The surface that this binder covers is mostly helical, a patch of leucines bordered by acidic side chains, arginines and a tyrosine. It belongs to a winged helix-turn helix domain-containing protein from Burkholderiaceae, and the binder is a minibinder of 93 residues. Every structure and outcome here is computed, not measured.

Target sequence: MHRPNDDLPTVARRLTAGKKLLDGVAAAEVAKQMGMAKTTVERYRKLLEQGGLEALRNMSVGGRHSALALADLDWLAEALRASPRDYGFDADGWSNARMRELISRQFGISYSRVYVWQLATRLGVSYRLGRNAH

Starting binder: ESPEKREGLGALAVVAASPEVSAKLPEDSAAKRYLRYFREVNGNGKSPLPAPSLRELREGHRQALRALSPKHRALRRMLEEGLREVRRLERAA

Structure prediction before any mutation:
């Protein structure tokens, strides 16, 4: 059955990771192969155990259920102090859009533009988002 | 406002809010008092709580650093930067 949300890059990556888990690939190896945080893949595994691929497909984004673990916040803080080029962006500076894309790619979370600014402020790196974050 | 001041102060709130660190901090700790203040200001634009003093901010950073696992190197570095900024402001006062 085709689902419109299956075509979204974040959903497609989630379902690909889920299929690898169902095929018996260890979560750590899936994380490595997919370029995802291990904590994200472990969350996907738990959802698969609860409700299969349908649960993973319908996974909520944003809000309390999408809060980053301390290890994920540590990774993100380090990444934002480095160049976007180190993370595959064709740019010398971070921006709200590039931070949002990094989070989506790494953690499978689609935060709003407003929440990304709030997170950057909380992490003390809002000044790195194109200097328009003052 | 200096971006470095915001960076240092924001890290304390993020670390103190995390379940790993929050579980190690008493509710009356300087770090927890700062977290409550931070949430009110960011939620409502103002707080009925008094703004933390520089001494309280220094104590809160020390508490957070003691509670934070050394494996979280970037967050630890940010807290250390914040602590240095607080001490700089204390000397300037």
């Amino acid at each position: 059955m085709h689902r419109p949300n299956d075509d979204l890059p974040t959903v497609a990556r989630r379902l690909t990771a889920g299929k690898k888990l169902l095929d018996g690939v260890a979560a750590a190896e899936v994380a490595k192969q997919m370029g995802m945080a291990k904590t994200t893949v472990e969350r996907y595994r738990k959802l698969l155990e609860q409700g299969g691929l349908e649960a993973l497909r319908n996974m909520s984004v944003g809000g309390r259920h999408s809060a980053l673990a301390l290890a994920d916040l540590d990774w993100l803080a380090e990444a934002l102090r480095a160049s976007p080029r180190d993370y595959g962006f064709d740019a010398d500076g971070w921006s709200n859009a590039r931070m949002r894309e990094l989070i989506s790619r790494q953690f499978g979370i689609s935060y709003s533009r407003v929440y990304v600014w709030q997170l950057a402020t909380r992490l003390g790196v809002s000044y790195r988002l194109g200097r328009n974050a003052h | 406002e200096s971006p470095e001041k915001r960076e240092g102060l924001g890290a304390l709130a993020v670390v103190a809010a995390s379940p790993e660190v929050s579980a190690k901090l008493p509710e009356d700790s300087a770090a927890k008092r700062y977290l409550r203040y931070f949430r009110e200001v960011n939620g409502n634009g103002k707080s009925p709580l008094p703004a933390p003093s520089l001494r309280e901010l220094r104590e809160g950073h020390r508490q957070a650093l003691r509670a934070l696992s050394p494996k979280h190197r970037a967050l630890r570095r940010m807290l250390e930067e914040g602590l240095r900024e607080v001490r700089r402001l204390e000397r300037a006062a």

At the outset, the binder's fifth helix lays Leu75 against the target's Leu70, Leu73 and Asp74, and forms salt bridges to target Glu78 and Arg81. Its first helix runs along the target from Arg122 to Tyr127. Each mutant is made from the best design so far, the incumbent, and compared with it. All mutations are in the binder.

Problem: Gly10, in the first helix, only grazes the target's Thr121 and Arg122, while binder Glu81, in the fifth, forms a salt bridge with target Arg81. Would G10E+E81L disrupt binding?

Solution: Yes, binding is predicted to suffer, and the starting design stays. The mutant has no reliable pose from which to read contacts. Leucine cannot keep the salt bridge, and glutamate may crowd a spot where glycine fits, so either mutation could be responsible.

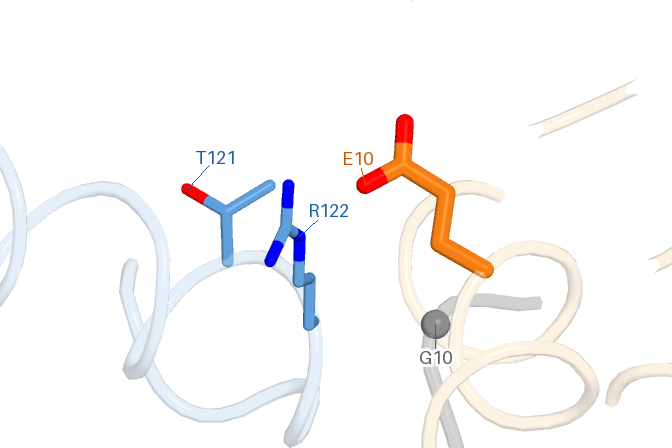
G10E beside target Thr121 and Arg122, with the old side chain gray, the new one orange and target residues blue, as in every close-up. These views use one predicted model apiece and draw its polar contacts as dashes; the text follows the consensus of the predictions, so the two can differ.

Problem: Val21, in the second helix, brushes target Leu70. Arg73, in the binder's fifth helix, hydrogen-bonds through its backbone to target Asp74. Does V21I+R73I strengthen or weaken the complex?

Solution: It is predicted to do neither, so the pair is not kept. Binder Ile21 now rests on target Leu70, and binder Val14 on target Leu73, without evident net benefit. The binder's Ile73 retains the bond to target Asp74, which makes sense for a bond that uses the main chain.

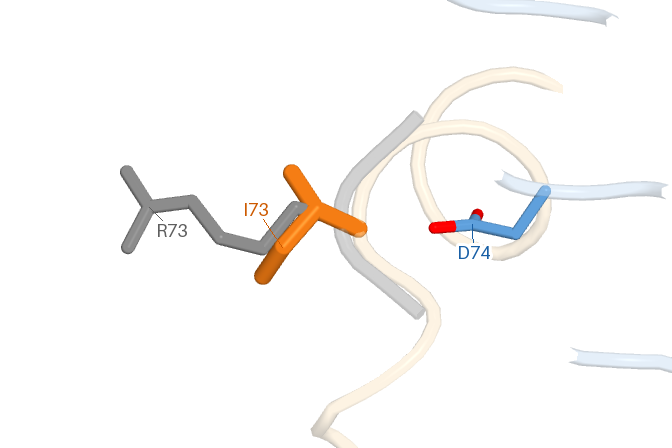
R73I next to target Asp74.

Problem: Gly43 and Asn44, in the third helix, have no lasting contact with the target. The binder's loop residue Leu68 skims target Leu70, and its Leu75 sits on target Leu70, Leu73 and Asp74. Does G43A+N44S+L68I+L75F disrupt association?

Solution: No, modelled association is promoted, and this mutant becomes the incumbent. Phe75 keeps the leucine's contacts, including a backbone hydrogen bond to target Asp74, and also reaches target Leu123. Binder Ile68 settles on target Leu70, although binder Glu7 lets go of target Tyr127 and binder Val14 loosens from target Arg122. The aromatic ring plausibly covers the leucine patch more fully, but the gain belongs to the four mutations together.

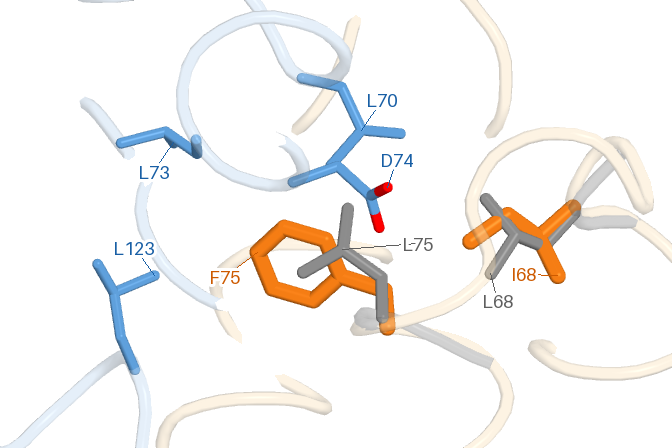
L75F and L68I with target Leu70, Leu73, Asp74 and Leu123.

Problem: In the first helix, Glu7 lies against target Gly124 and hydrogen-bonds to target Ser126. Binder Glu20, in the second, just reaches target Leu70, and binder Arg39, in the third, has no stable partner. Is E7D+E20K+R39H affinity-enhancing, affinity-reducing or neutral?

Solution: It is strongly affinity-reducing by prediction, and is discarded. No dependable placement emerges. Aspartate keeps the charge but is a carbon shorter, so it may fall short of the glutamate's partners. The other two mutations alter charge and could matter as much.

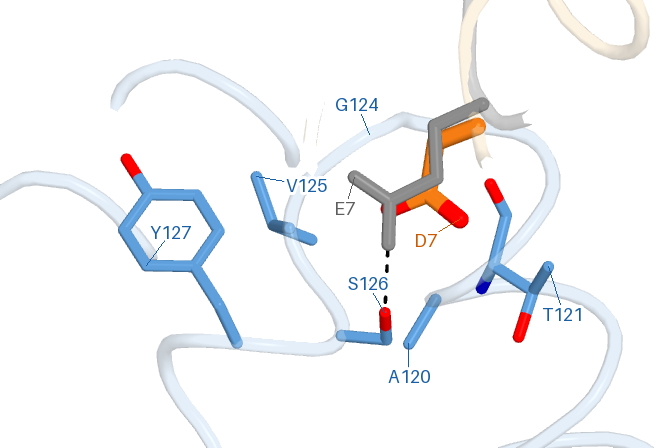
E7D among target Ala120, Thr121, Gly124, Val125, Ser126 and Tyr127.

Problem: Neither Ala13, in the binder's first helix, nor Arg39, in its third, touches the target consistently. Does A13K+R39I bind more tightly than the incumbent?

Solution: No, it is expected to bind far less tightly, and the incumbent stands. The mutant's position on the target is uncertain, and the earlier contacts do not explain the loss. An effect on the binder's own fold is one possibility.

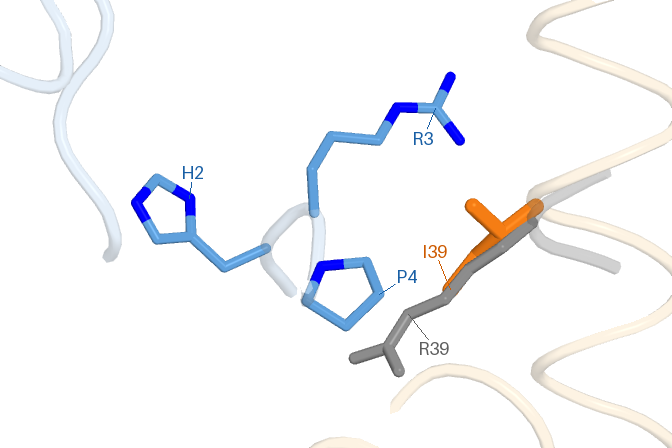
R39I, overlaid on the earlier design's pose, with target His2, Arg3 and Pro4.

Problem: Binder Phe75 presses on the target's Leu70, Leu73, Asp74 and Leu123. Would F75V disrupt binding?

Solution: Yes, computed binding is severely disrupted, so phenylalanine stays. No convincing complex forms, and this time a single mutation is accountable. Valine is hydrophobic too, but it is probably too short to span the target's leucines, and its branching near the backbone suits a helix poorly.

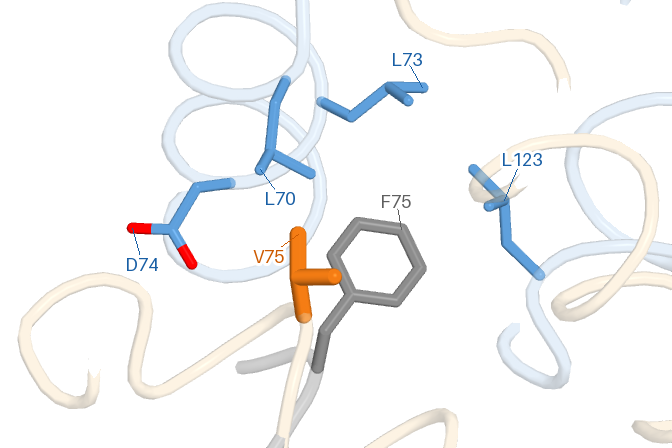
F75V facing target Leu70, Leu73, Asp74 and Leu123.

Problem: Binder Glu7 meets target Gly124 and Ser126. The binder's Ile68 rests on target Leu70, which its Val21 only grazes, and its Arg73 backbone bonds to target Asp74. Does E7Q+V21E+I68R+R73H strengthen or weaken the complex?

Solution: It greatly weakens the predicted complex and is set aside. Without a trustworthy pose, the cause is a matter of inference. Two hydrophobic side chains near target Leu70 become charged, which would make them costly to bury, and binder position 7 loses its negative charge at the same time.

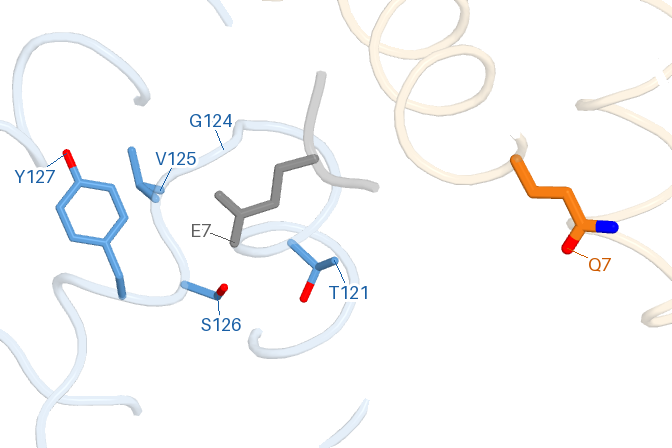
E7Q, overlaid on the earlier design's pose, with target Thr121, Gly124, Val125, Ser126 and Tyr127.

Problem: Val14, in the first helix, lightly touches target Leu70, Leu73 and Arg122, and binder Arg39 has no regular contact. Ala74, in the fifth helix, nestles against target Asp74 and Glu78, with a backbone bond to the former. Does V14I+R39Y+A74I disrupt association?

Solution: Yes, association is badly disrupted in the model, and the mutant is dropped. It finds no settled pose. A bulky isoleucine in place of the close-fitting alanine might push the fifth helix off the target, though that mutation is not tested alone.

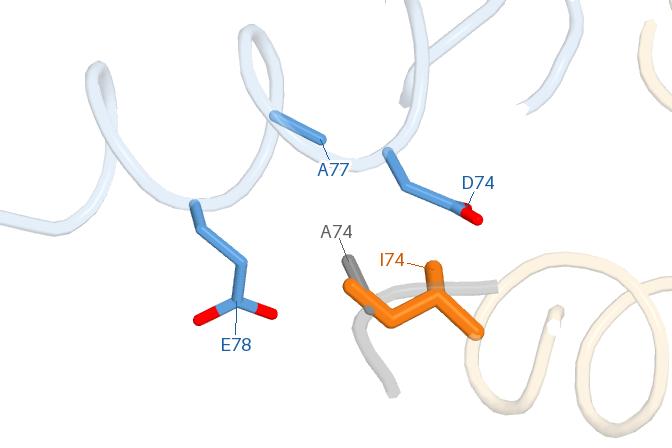
A74I beside target Asp74, Ala77 and Glu78.

Problem: Binder Val14 still makes only glancing contact with target Leu70, Leu73 and Arg122, and Phe38, in the binder's third helix, now has no steady partner. Is V14I+F38Y affinity-enhancing, affinity-reducing or neutral?

Solution: It is predicted to be affinity-enhancing, and both mutations carry forward. Ile14 leans on target Arg122, Tyr38 brushes the same residue, and binder Glu20 closes on target Leu70. Isoleucine's extra carbon may fill space along the arginine's long side chain, though the tyrosine could contribute. Since V14I also appears in the previous mutant, that loss probably owes more to its companions.

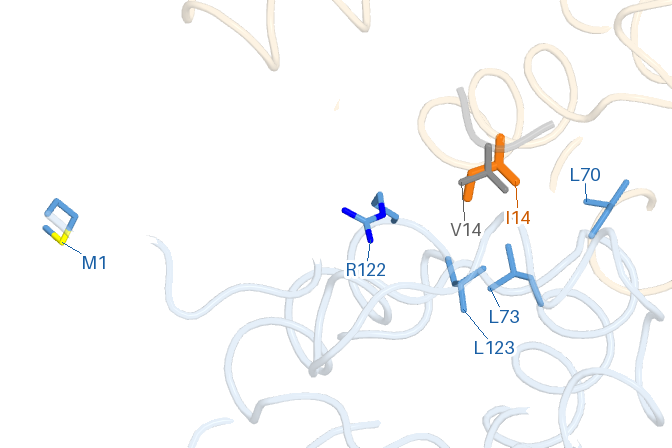
V14I with target Met1, Leu70, Leu73, Arg122 and Leu123.

Problem: His72, in the loop before the binder's fifth helix, lies on target Leu70 and Ala71. Does H72Y bind more tightly than the incumbent?

Solution: Yes, modelled binding is tighter, and this is the new incumbent. Tyr72 keeps both contacts and adds target Asp74, so its larger ring likely covers more of that helix. Farther away, binder Glu4 meets target Tyr127, and binder Glu7 trades a salt bridge with target Arg81 for contacts with target Thr121 and Ser126. Binder Glu20 eases off target Leu70.

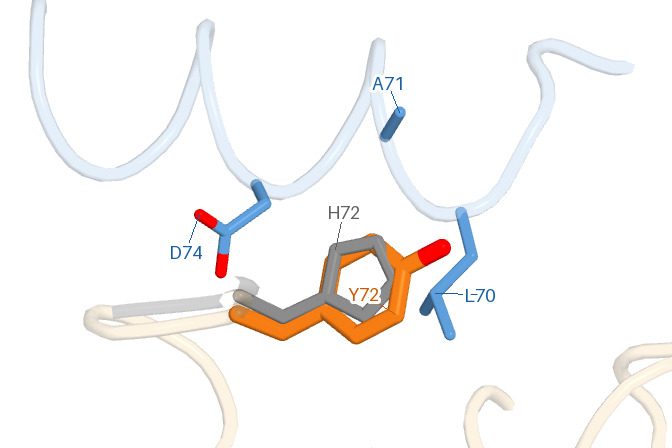
H72Y against target Leu70, Ala71 and Asp74.

Problem: Along the binder's first helix, Glu4 touches target Tyr127, Glu7 engages target Thr121, Gly124 and Ser126, and Ala11 skims target Arg122. Binder Phe75 occupies the leucine patch. Would E4L+E7K+A11P+F75W disrupt binding?

Solution: Yes, predicted binding falls sharply, and nothing is kept. The pose is unresolved, and there are several suspects. Proline tends to break a helix, lysine brings positive charge near the target's arginines, and tryptophan may be too large for the patch.

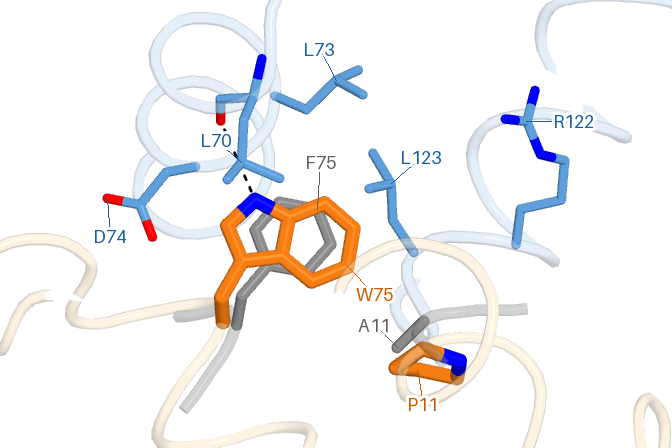
F75W and A11P with target Leu70, Leu73, Asp74, Arg122 and Leu123.

Problem: Arg84 sits in the binder's fifth helix and makes no persistent contact with the target. Does R84E strengthen or weaken the complex?

Solution: It weakens the computed complex by a wide margin, so arginine remains. Glu84 has no lasting contact either, yet the binder adopts a different pose. Direct contacts offer no explanation. The charge reversal may disturb interactions within the binder or favor another way of docking.

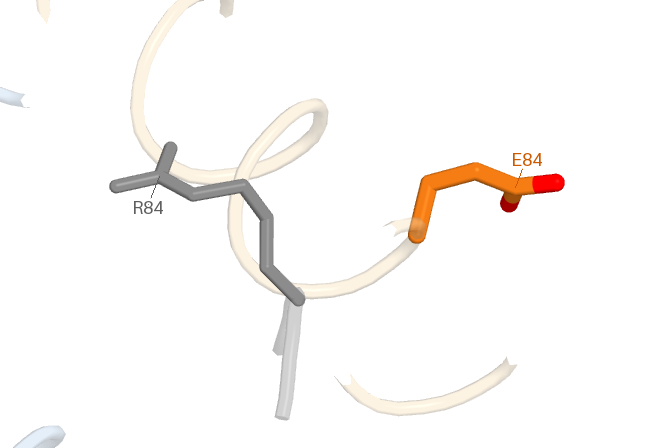
R84E, with no target residue close enough to draw.

Problem: Gln63, in the binder's fourth helix, also lacks a steady partner on the target. Does Q63E disrupt association?

Solution: No, predicted association is essentially unaffected, and the incumbent is retained. Glu63 gains no stable contact. A side chain of nearly the same shape, away from the interface, presumably changes little.

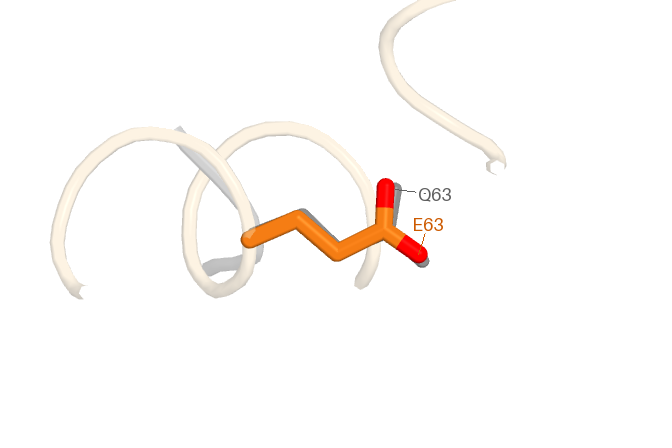
Q63E, shown without target residues because none lies nearby.

Problem: Arg87 lies about a turn beyond Arg84 in the binder's fifth helix, again without regular target contact. Is R87E affinity-enhancing, affinity-reducing or neutral?

Solution: It is computed to be affinity-enhancing, and is adopted. Glu87 itself stays out of the interface, but the first helix changes partners. Binder Arg6 meets target Gly124, and binder Glu7 leaves target Thr121 and Ser126 to touch target Val125 and pair with target Arg81. Binder Glu4 releases target Tyr127. The benefit seems indirect, and R84E shows that added negative charge is no general recipe.

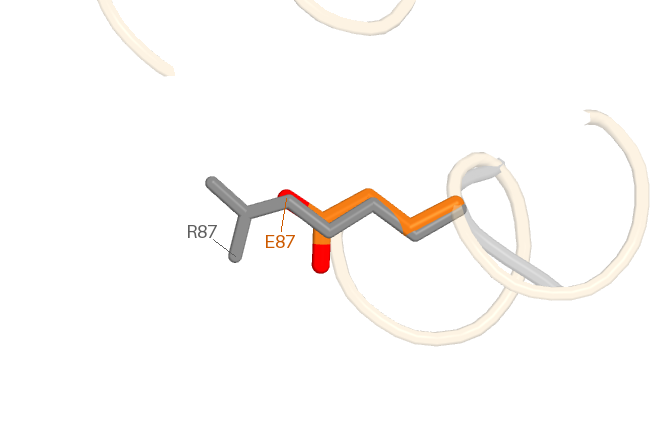
R87E, with no target residue in drawing range.

Problem: Glu20, in the binder's second helix, is at the edge of contact with target Leu70. Does E20N bind more tightly than the incumbent?

Solution: No, it is predicted to bind less tightly, and glutamate stays. Asn20 loses even that faint contact. Elsewhere, the binder's Pro3, Arg6 and Glu7 part from the target's Tyr127, Gly124 and Arg81, respectively. New contacts from binder Glu7 to target Ser126 and from binder Met78 to target Leu123 apparently do not compensate, which suggests that the first helix sits less well.

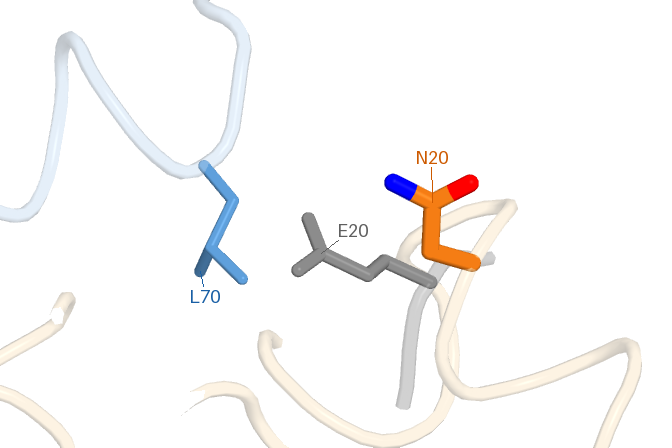
E20N near target Leu70.

Problem: Binder Glu7 forms salt bridges with target Arg81 and Arg128 and contacts target Val125 and Tyr127. Binder Ile14 rests on target Leu123, the binder's loop residue Ser18 on target Leu70, and its Phe75 across the leucine patch. Would E7I+I14Q+S18G+F75Y disrupt binding?

Solution: Yes, modelled binding is heavily disrupted, and the mutant is rejected. The pose shifts, Ile7 and Gly18 hold nothing steadily, and Gln14 merely grazes target Leu70 and Leu73. Tyr75 keeps the ring's other contacts but misses target Leu123. Binder Pro3 and Arg6 also lose their grip, while binder Arg77 moves against target Arg81. Losing salt bridges and hydrophobic packing together probably explains the size of the drop.

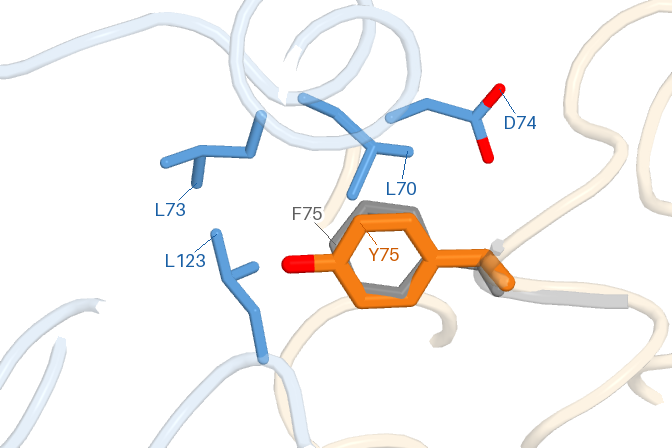
F75Y with target Leu70, Leu73, Asp74 and Leu123.

Problem: The binder's terminal Glu1, its first-helix Ala17 and its loop residue Ile68 all lack stable target contacts in the incumbent. Does E1M+A17E+I68L strengthen or weaken the complex?

Solution: It strengthens the predicted complex, and all three mutations are kept. Glu17 forms a salt bridge with target Arg122, Met1 stays free, and the restored Leu68 just brushes target Leu70. The new charge pair is the likeliest cause, since glutamate offers reach and charge that alanine lacks, but no mutant isolates it.

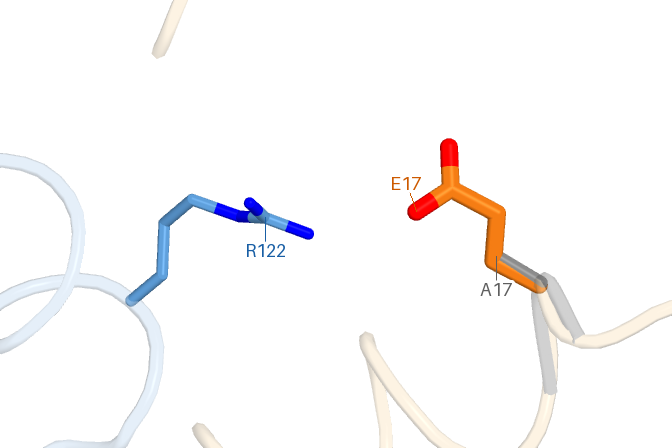
A17E beside target Arg122.

Problem: Binder Ile14 lies against target Arg122 and Leu123, while binder Glu17 pairs with that same arginine. Does I14N+E17P disrupt association?

Solution: Yes, association is expected to be greatly disrupted, and the incumbent holds. Asn14 hydrogen-bonds to target Arg122, including its backbone, but the hydrophobic packing is gone, and Pro17 has no partner. Binder Arg6 loses target Gly124, and binder Glu7 loses target Val125 and Arg128. The new hydrogen bonds seem a poor exchange for packing and salt bridges, and proline may also distort the helix.

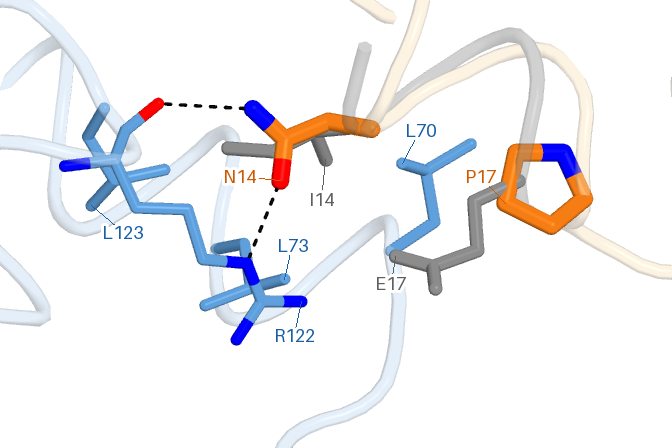
I14N and E17P with target Leu70, Leu73, Arg122 and Leu123.

The best design overall is therefore the E1M+A17E+I68L mutant, which has a confidently modelled interface and is predicted to bind far better than the starting binder. It differs from the start by E1M+V14I+A17E+F38Y+G43A+N44S+H72Y+L75F+R87E.

Final binder: MSPEKREGLGALAIVAESPEVSAKLPEDSAAKRYLRYYREVNASGKSPLPAPSLRELREGHRQALRALSPKYRAFRRMLEEGLREVERLERAA

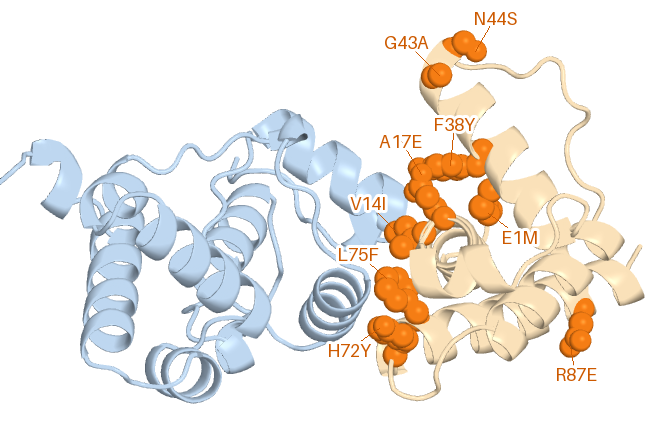
The whole final complex, with the target pale blue, the binder pale orange and side chains that differ from the start as orange spheres.

The predictions favor a binder that covers the target's leucines with well-fitted hydrophobic side chains. That means phenylalanine at binder position 75, spanning target Leu70, Leu73 and Leu123, and tyrosine at binder position 72, over target Leu70, Ala71 and Asp74. Less directly, they support isoleucine at binder position 14, against target Arg122 and Leu123, and a small residue at binder position 74, where the fifth helix bonds through its backbone to target Asp74.

Around this core, the favored design matches charges. Binder Glu7 pairs with target Arg81 and Arg128, binder Glu17 with target Arg122, binder Glu81 with target Arg81, and binder Arg77 with target Glu78. The predictions also prefer Glu20, Arg84 and Glu87 in the binder, despite little or no direct contact. They argue against shrinking binder Phe75 to valine and, on the weaker evidence of combined mutations, against prolines in the first helix, polar residues at binder position 14, bulk at binder position 74 and replacing binder Glu7 or Arg39.